Substitutions in a minibinder against the tail terminator

The target is the tail terminator, with the sequence: MADSKRLQILKALTTHLETLVNYDVNGKVWRGRTRPADESDQPFICMFEMPPEYEDQADNLVSSMPWYIGLQGYIRPDKTHPTDPAHNFMAEVKQKLGELANDGGADRPGENFMLGGLVEDIEVDGGMCFEADETTNCCYFALKLTLTIAENLGDPYA

The starting minibinder has the sequence: SIREELKEVLEELKEEVEEFMEEYADQVEDEDIALMINFGYFLLRIINHMLRIIRKGKGDEERLEEMMEFIESLKEIFRKNRKRFER

Predicted complex (target, then binder):
């Protein structure tokens, strides 16, 4: 059974992030999980998605559309400068995501380029870091990603 | 002031997100509604943290401007998607 195009993209993004070298998030990039994992699981990443913006199309038309994804990465705060670890974690995640925009030059096969061609564009916007909230002992970053995707409403597997 | 403007934006968006989540809480079998509610948790965590910064009198003007830009982009996304479920 093949995954839908949307799920293929989410899985590819998850797998890509799980290969971070300086932060062990293997098996800890969670999609759709509303409650953070236990503090002992840090560092970890939570991924949140909006529905793609294609609902106004009346027929099976393929078109490019934005798809917004929020990332929150949690990490142990520093005792002296509490949010510094979140800033470093966010920077590494941004760098990792930036690899997806690197085509490796004109003649190089782009195995990671645009998630292996699954998306037309990836944009990482700003980002903010926060101290631990009252419910966790982790500081965290929040990022907004905008993926540009093409999806056939009559065939979600294409 | 930017501090007062940001506070107003955050409080207004907080109410909108909370109202959506409460109104649609029993319809999560609809995948798009479930996604909107999950994104609502992402938004509320950010909104509540920004409000704490503002209420403690923290954040210089540059920081507050960054907060405004970030939350305004998220607000636009939420409101655009919210319209799909109105009435």
């Amino acid at each position: 059974m093949a995954d839908s195009k949307r799920l293929q993209i989410l899985k590819a993004l998850t797998t890509h992030l799980e290969t971070l070298v300086n932060y062990d998030v293997n098996g800890k990039v969670w999609r759709g999980r509303t409650r953070p994992a236990d503090e002992s699981d840090q560092p970890f990443i939570c991924m949140f998605e909006m529905p793609p913006e294609y609902e106004d199309q009346a027929d099976n038309l393929v078109s490019s559309m934005p798809w917004y994804i929020g990332l929150q990465g949690y990490i142990r705060p520093d005792k002296t400068h509490p949010t510094d670890p979140a800033h470093n974690f966010m920077a590494e995640v941004k760098q990792k995501l930036g690899e997806l925009a690197n085509d490796g030059g004109a003649d190089r096969p782009g195995e990671n380029f645009m998630l292996g061609g699954l998306v037309e564009d990836i944009e990482v916007d700003g980002g903010m870091c926060f101290e631990a909230d009252e419910t966790t002992n982790c500081c965290y970053f929040a990022l907004k990603l905008t993926l540009t995707i093409a999806e056939n409403l009559g065939d979600p597997y294409a | 002031s930017i501090r007062e403007e940001l506070k107003e934006v955050l409080e207004e968006l907080k109410e909108e997100v909370e109202e959506f989540m409460e109104e649609y809480a029993d319809q999560v079998e609809d995948e798009d509604i479930a996604l909107m509610i999950n994104f609502g948790y992402f938004l509320l965590r950010i909104i509540n943290h920004m409000l704490r910064i503002i209420r403690k009198g923290k954040g210089d003007e540059e920081r507050l401007e960054e907060m405004m830009e970030f939350i305004e982009s998220l607000k636009e996304i939420f409101r655009k998607n919210r319209k799909r479920f109105e009435r």

Nothing here is measured in a laboratory: every structure and every effect is a computer prediction.

The first binder mutant, p.Phe39Arg, makes the modelled interaction far weaker. In the starting design, which serves as the baseline, Phe39 on helix 2 rests against target Phe48 and Met50. The mutant cannot be placed reliably on the target, so its contacts are unknown, but a charged side chain is probably a poor match for this nonpolar patch.

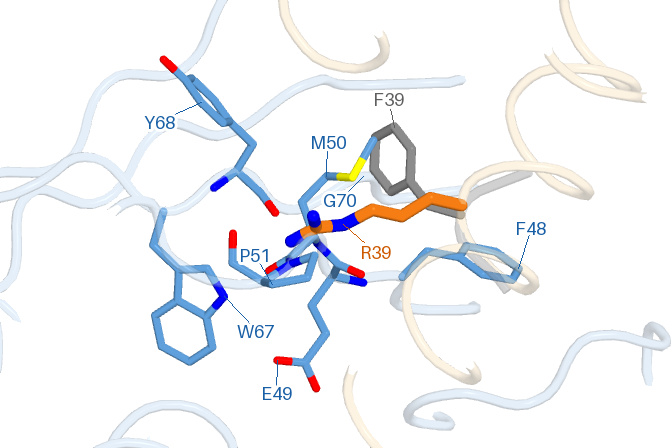
Close-up of p.Phe39Arg laid onto the earlier design's pose, with the old side chain gray, the new one orange and target residues, including Phe48 and Met50, blue. Here and below, any dashes link polar atoms that lie close in one sampled model; the text follows the consensus of the predictions, so the two can differ.

With p.Ile46Phe + p.Phe70Leu, predicted affinity falls. On helix 2, Phe46 keeps the contact with target Ala142 and adds Phe130. On helix 3, Leu70 reaches only target Met128, whereas the original ring also covers Gly127 and Ala142. That reduced coverage may be the cost, although the effects of the two substitutions cannot be separated.

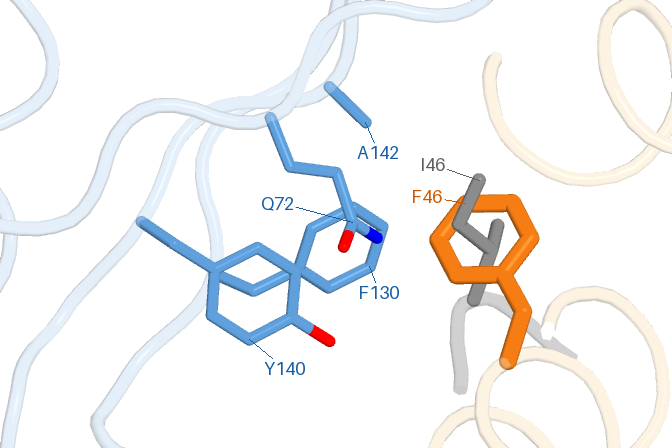
The p.Ile46Phe substitution beside target Gln72, Phe130, Tyr140 and Ala142.

The p.Met67Val mutant weakens the modelled interaction. Met67 extends from helix 3 to lie against target Met128, which the shorter valine only grazes. Binder Glu66 picks up contact with that methionine, while binder His49 loses its hydrogen bond to target Tyr140. The reach of a long, flexible side chain appears useful at position 67.

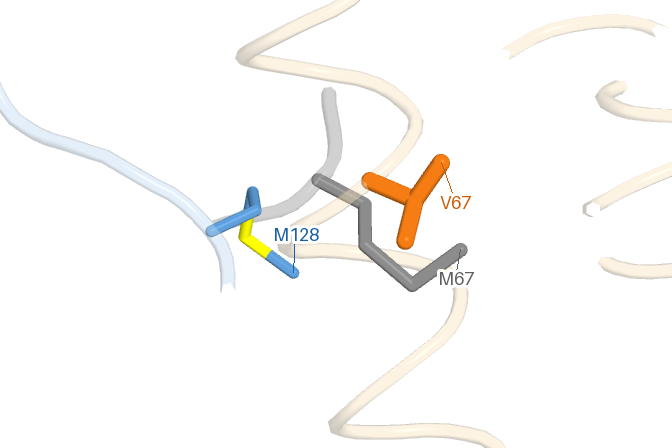
The p.Met67Val substitution next to target Met128.

Predicted affinity falls sharply with p.Phe70Ser. The baseline's ring spans target Gly127, Met128 and Ala142, and without it the prediction finds no dependable arrangement of the complex. Glycine and alanine leave room on a strand surface that a large nonpolar group can fill, and a small, polar serine presumably leaves that space empty.

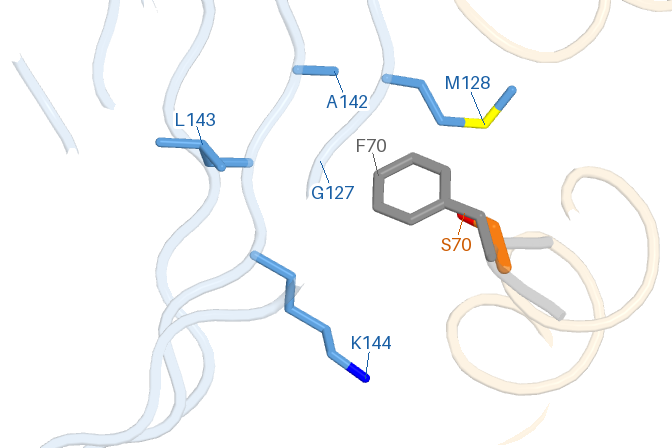
The p.Phe70Ser site, with target residues including Gly127, Met128 and Ala142.

For p.His49Phe, the modelled interaction gets weaker. His49 on helix 2 touches target Phe130, Asp133 and Tyr140, and hydrogen bonds to Tyr140 and the Glu131 backbone. Phenylalanine lies against target Phe130 and Glu131, but its ring has no polar atoms to make those bonds, which likely accounts for the decline.

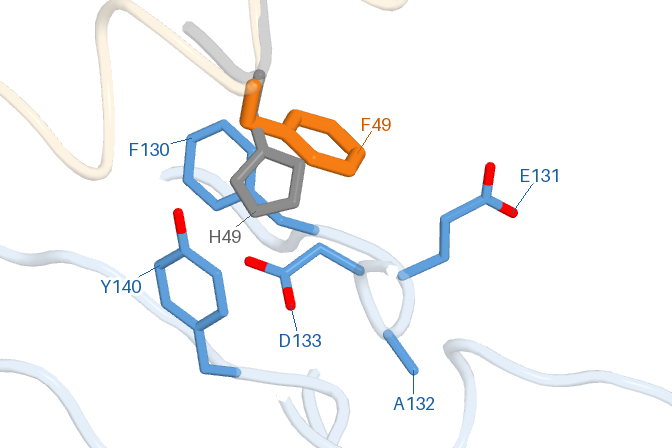
The p.His49Phe substitution near target Phe130, Glu131, Asp133 and Tyr140.

With p.Arg45Thr + p.Asn81His, predicted affinity rises, and this mutant becomes the baseline. On helix 2, Arg45 hydrogen bonds to target Gln72 and Tyr74; Thr45 instead sits against Gln72 and Tyr140, bonding to the latter through its own backbone. On helix 3, Asn81 touches only target Met50, whereas His81 also reaches Pro51, Glu53 and Tyr68 and hydrogen bonds to the Pro51 backbone. Elsewhere, the backbone of binder Phe42 bonds to target Gln72, and binder Lys56 forms a salt bridge with target Glu134. Either substitution, or both, could be responsible.

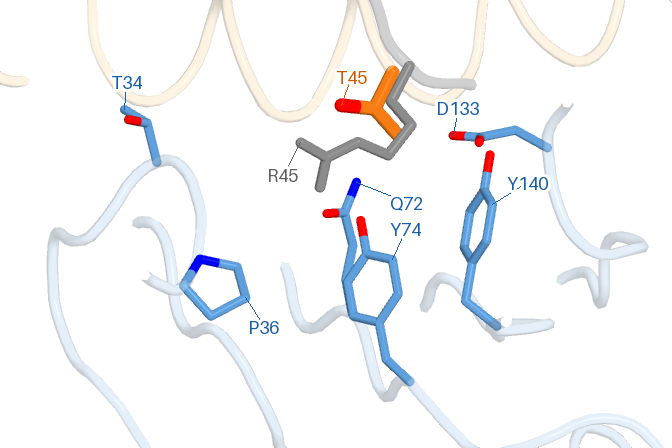
The p.Arg45Thr substitution among target residues including Gln72, Tyr74 and Tyr140.

The p.Ile54Val mutant leaves predicted affinity essentially unchanged, and the baseline keeps isoleucine. Neither side chain at this helix 2 position makes lasting contact with the target, so trimming it plausibly has little bearing on the interface.

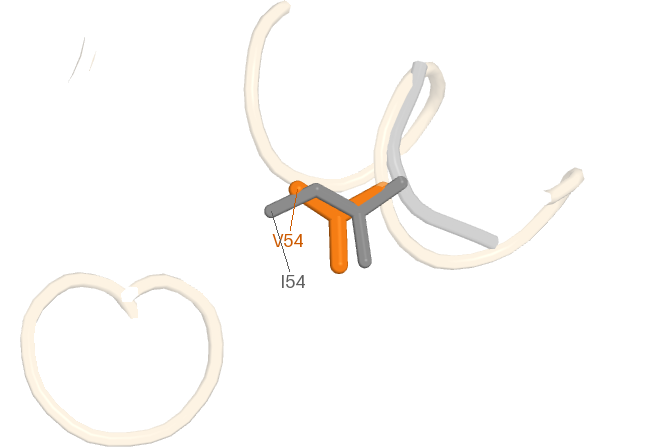
The p.Ile54Val site, with no target residue close enough to be drawn.

The modelled interaction gets weaker with p.Phe78Ala. Both the old and the new side chain on helix 3 only brush target Met50, so direct contact does not explain the result. However, binder Phe39 loses target Glu49, and binder Thr45 loses its contact with target Gln72 and its bond to Tyr140. The ring may help hold helix 2 in position.

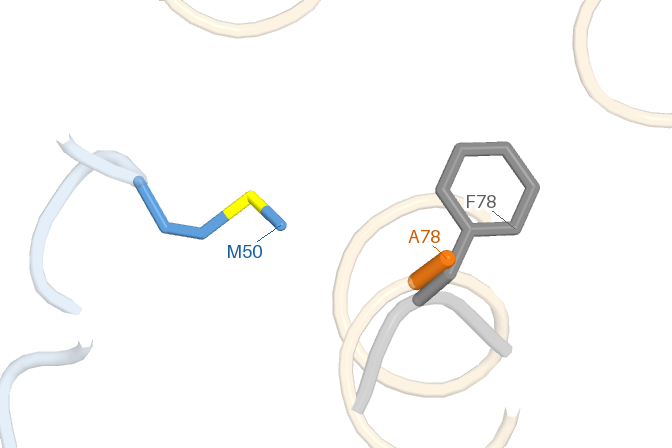
The p.Phe78Ala substitution and target Met50.

Introducing p.Met36Trp lowers predicted affinity. Tryptophan meets the same target residues from helix 2 as methionine does, Met50 and Pro51. Although new contacts appear farther along the helix, binder Asp32 and His81 both lose target Pro51, and binder Phe39 loses target Glu49. The bulky, rigid ring seems to displace its neighbours where flexible methionine fits among them.

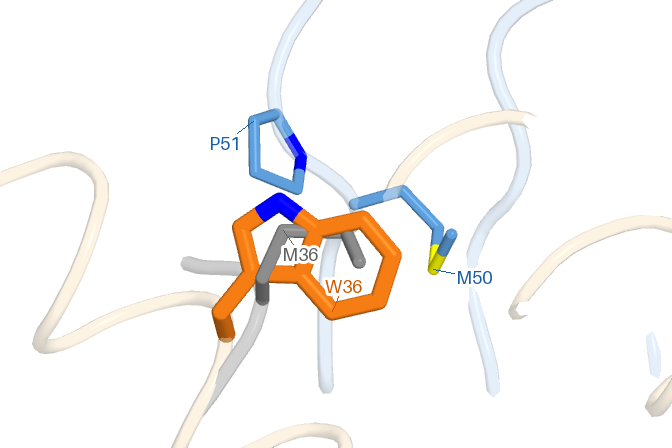
The p.Met36Trp substitution beside target Met50 and Pro51.

The reversion p.Thr45Arg makes the modelled interaction weaker. Arginine touches target Pro36 and Tyr140, hydrogen bonds to Tyr74 and forms a salt bridge with Asp133. Yet the bonds from the binder's backbone to target Gln72 and Tyr140 disappear, as does the salt bridge from binder Lys56. Because His81 is retained, this mutant isolates a benefit of Thr45, whose compact side chain may let helix 2 settle closer to the target's strands.

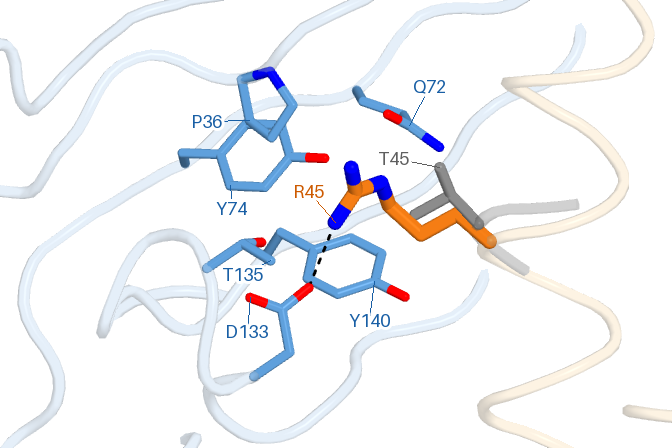
The p.Thr45Arg substitution with target residues including Pro36, Tyr74, Asp133 and Tyr140.

Predicted affinity holds about level with p.Phe42Tyr, which is not carried forward. Either ring on helix 2 lies across target Phe48, Gly70, Leu71 and Gln72, with the backbone bond to Gln72 intact. Tyrosine adds a hydrogen bond to the backbone of target Leu143, perhaps only repaying the cost of taking its hydroxyl out of water.

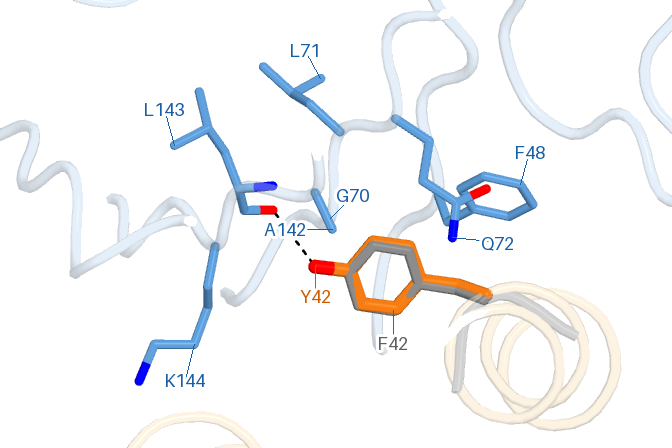
The p.Phe42Tyr substitution near target Phe48, Gly70, Leu71, Gln72 and Leu143.

The p.Leu35Ala mutant strengthens the modelled interaction and is adopted as the baseline. Alanine on helix 2 touches target Glu49 and Pro51, just as leucine does. Binder Asp32 gains a salt bridge with target Arg6 and binder Arg84 meets target Tyr54, while binder Ser73 loses its hydrogen bond to target Lys144. Removing bulk probably allows this end of the helix a better approach.

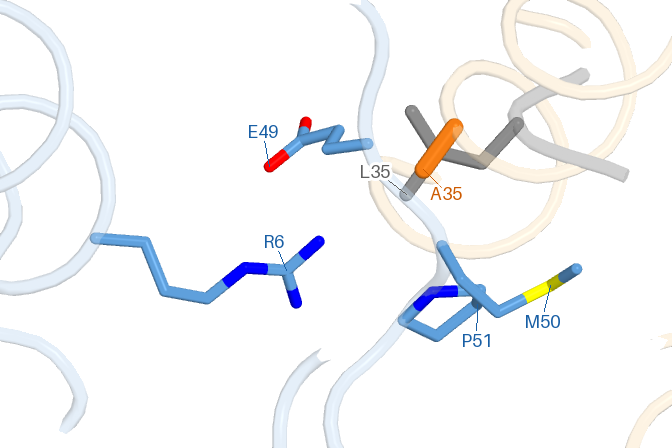
The p.Leu35Ala substitution with target Arg6, Glu49, Met50 and Pro51.

With p.Asp32Ile, predicted affinity falls. Asp32, near the start of helix 2, pairs with target Arg6 and rests on Pro51, whereas isoleucine holds no stable contact with the target. Binder Phe39 also loses target Phe48 and Glu49. The negative charge likely helps anchor this part of the helix opposite the positive arginine.

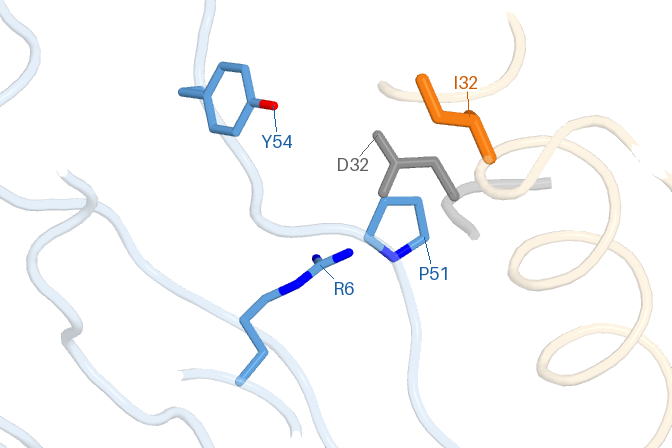
The p.Asp32Ile site with target Arg6, Pro51 and Tyr54.

For p.Phe42Leu, the modelled interaction gets much weaker. Leucine still reaches target Phe48, Gly70 and Gln72 but misses Leu71 and Ala142, and binder Phe39 and Thr45 give up some packing too. Since tyrosine is tolerated here, the surface around target Gly70 appears to need a broad, flat ring that a branched aliphatic group cannot replace.

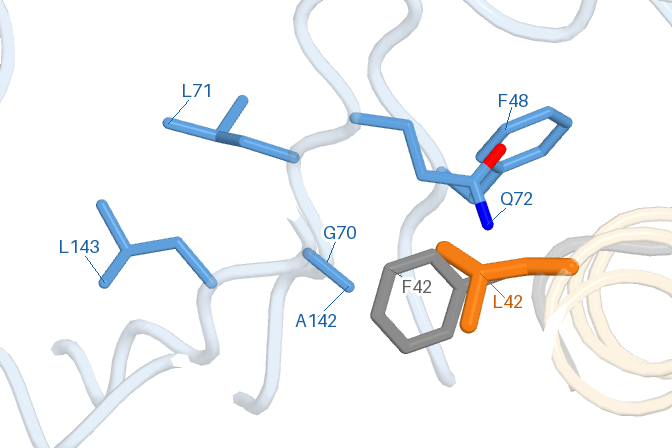
The p.Phe42Leu substitution near target Phe48, Gly70, Leu71, Gln72 and Ala142.

The double mutant p.Phe70Asn + p.Ile77Trp brings a steep fall in predicted affinity. In the baseline, these helix 3 residues cover target Gly127, Met128 and Ala142 (from Phe70) and Met50, Tyr68 and Lys144 (from Ile77). The mutant's placement is too uncertain to assign contacts. Losing the ring could be enough, as the serine mutant suggests, so the effect of Trp77 remains unknown.

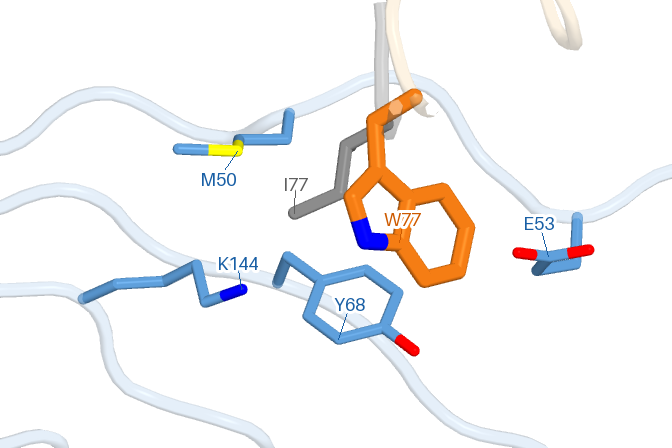
The p.Ile77Trp substitution with target Met50, Glu53, Tyr68 and Lys144.

Predicted affinity rises with p.His49Ser, which joins the baseline. Serine keeps the contact with target Phe130 and the hydrogen bond to Tyr140, though not the bond to the Glu131 backbone. Binder Ile46 now reaches target Phe130 and binder Ser73 regains target Lys144, while binder Arg52 and Lys56 lose their salt bridges to target Asp133 and Glu134. Taken with the phenylalanine mutant, this suggests that the site suits a small side chain that can still bond to the tyrosine.

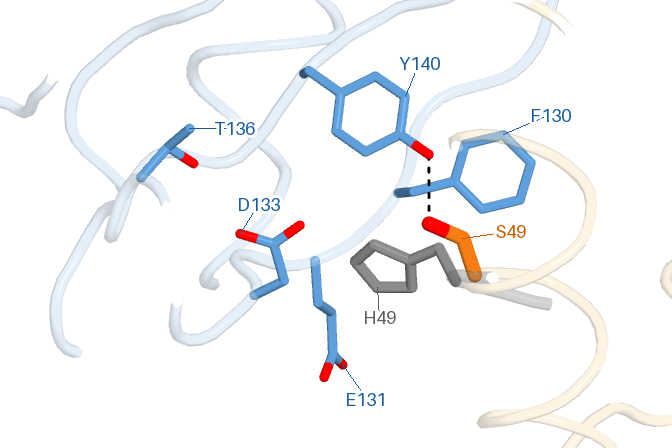
The p.His49Ser substitution beside target Phe130, Glu131, Asp133 and Tyr140.

The charge reversal p.Lys80Glu has no clear effect on the modelled interaction, and lysine stays. Lys80 on helix 3 forms a salt bridge with target Glu53, whereas glutamate puts a like charge beside it. Water may screen this pair, or a new hydrogen bond from binder Arg84 to the backbone of target Pro52 may compensate.

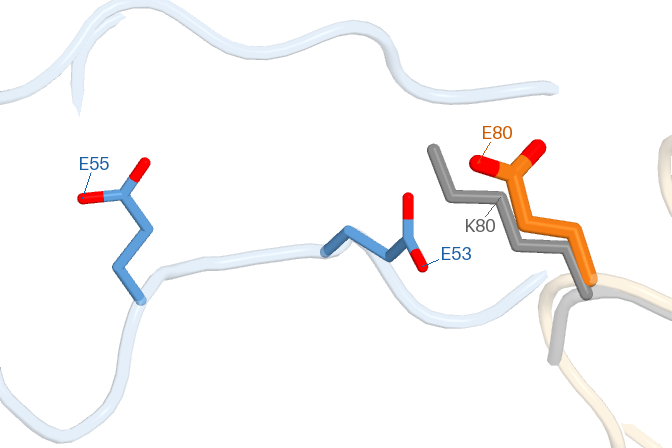
The p.Lys80Glu substitution with target Glu53 and Glu55.

With p.Phe78Val, the modelled interaction gets weaker. Valine, like phenylalanine, hardly reaches target Met50, and the losses again lie elsewhere: binder Phe39 parts from target Glu49 and binder Ser73 from target Lys144, although binder Arg52 recovers its salt bridge. As with alanine, the likely explanation is that the large ring supports the binder's own shape.

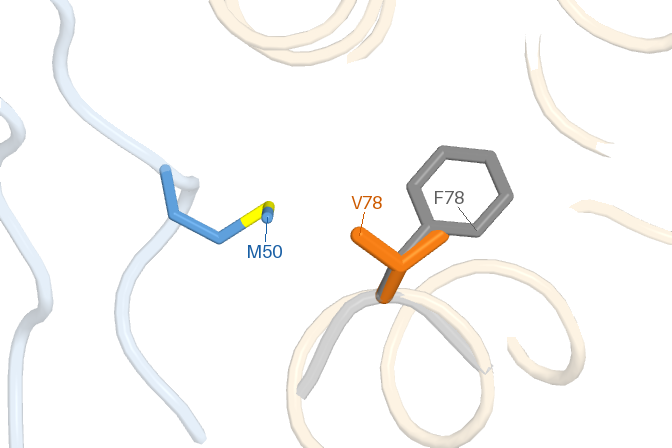
The p.Phe78Val substitution and target Met50.

The best design overall carries p.Leu35Ala + p.Arg45Thr + p.His49Ser + p.Asn81His. Its predicted affinity is far above that of the starting design, and its interface is modelled with confidence.

Its sequence is: SIREELKEVLEELKEEVEEFMEEYADQVEDEDIAAMINFGYFLLTIINSMLRIIRKGKGDEERLEEMMEFIESLKEIFRKHRKRFER

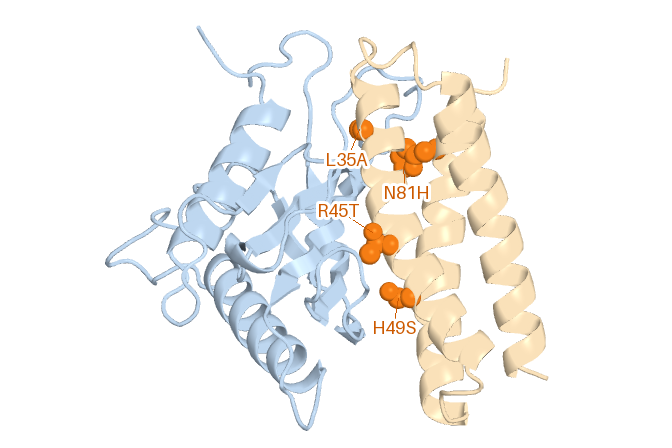
The whole final complex, with the target pale blue, the binder pale orange and the side chains that differ from the start as orange spheres.

Against this target, the predictions favor two helices that lay nonpolar side chains across its strands. The clearest dependence is on binder Phe39, against target Phe48 and Met50; an aromatic ring at binder position 42, either phenylalanine or tyrosine, over target Gly70; and binder Phe70, against target Met128 and Ala142. Methionine is preferred to the alternatives tried at binder positions 36 and 67, and binder Phe78 seems to support the interface indirectly.

Around this core, the predictions favor small side chains on helix 2: alanine at 35, threonine at 45 and serine at 49, with the latter two residues hydrogen bonding to target Tyr140. They also favor binder Asp32 opposite target Arg6. Binder His81 fits beside target Pro51, though its separate contribution is unresolved, and the charge at binder position 80 matters little. They disfavor charged, small polar or aliphatic replacements for the central rings, extra bulk at binder position 36, shorter side chains at 67 and 78, arginine at 45, and nonpolar residues that remove the polar contacts at 32 and 49.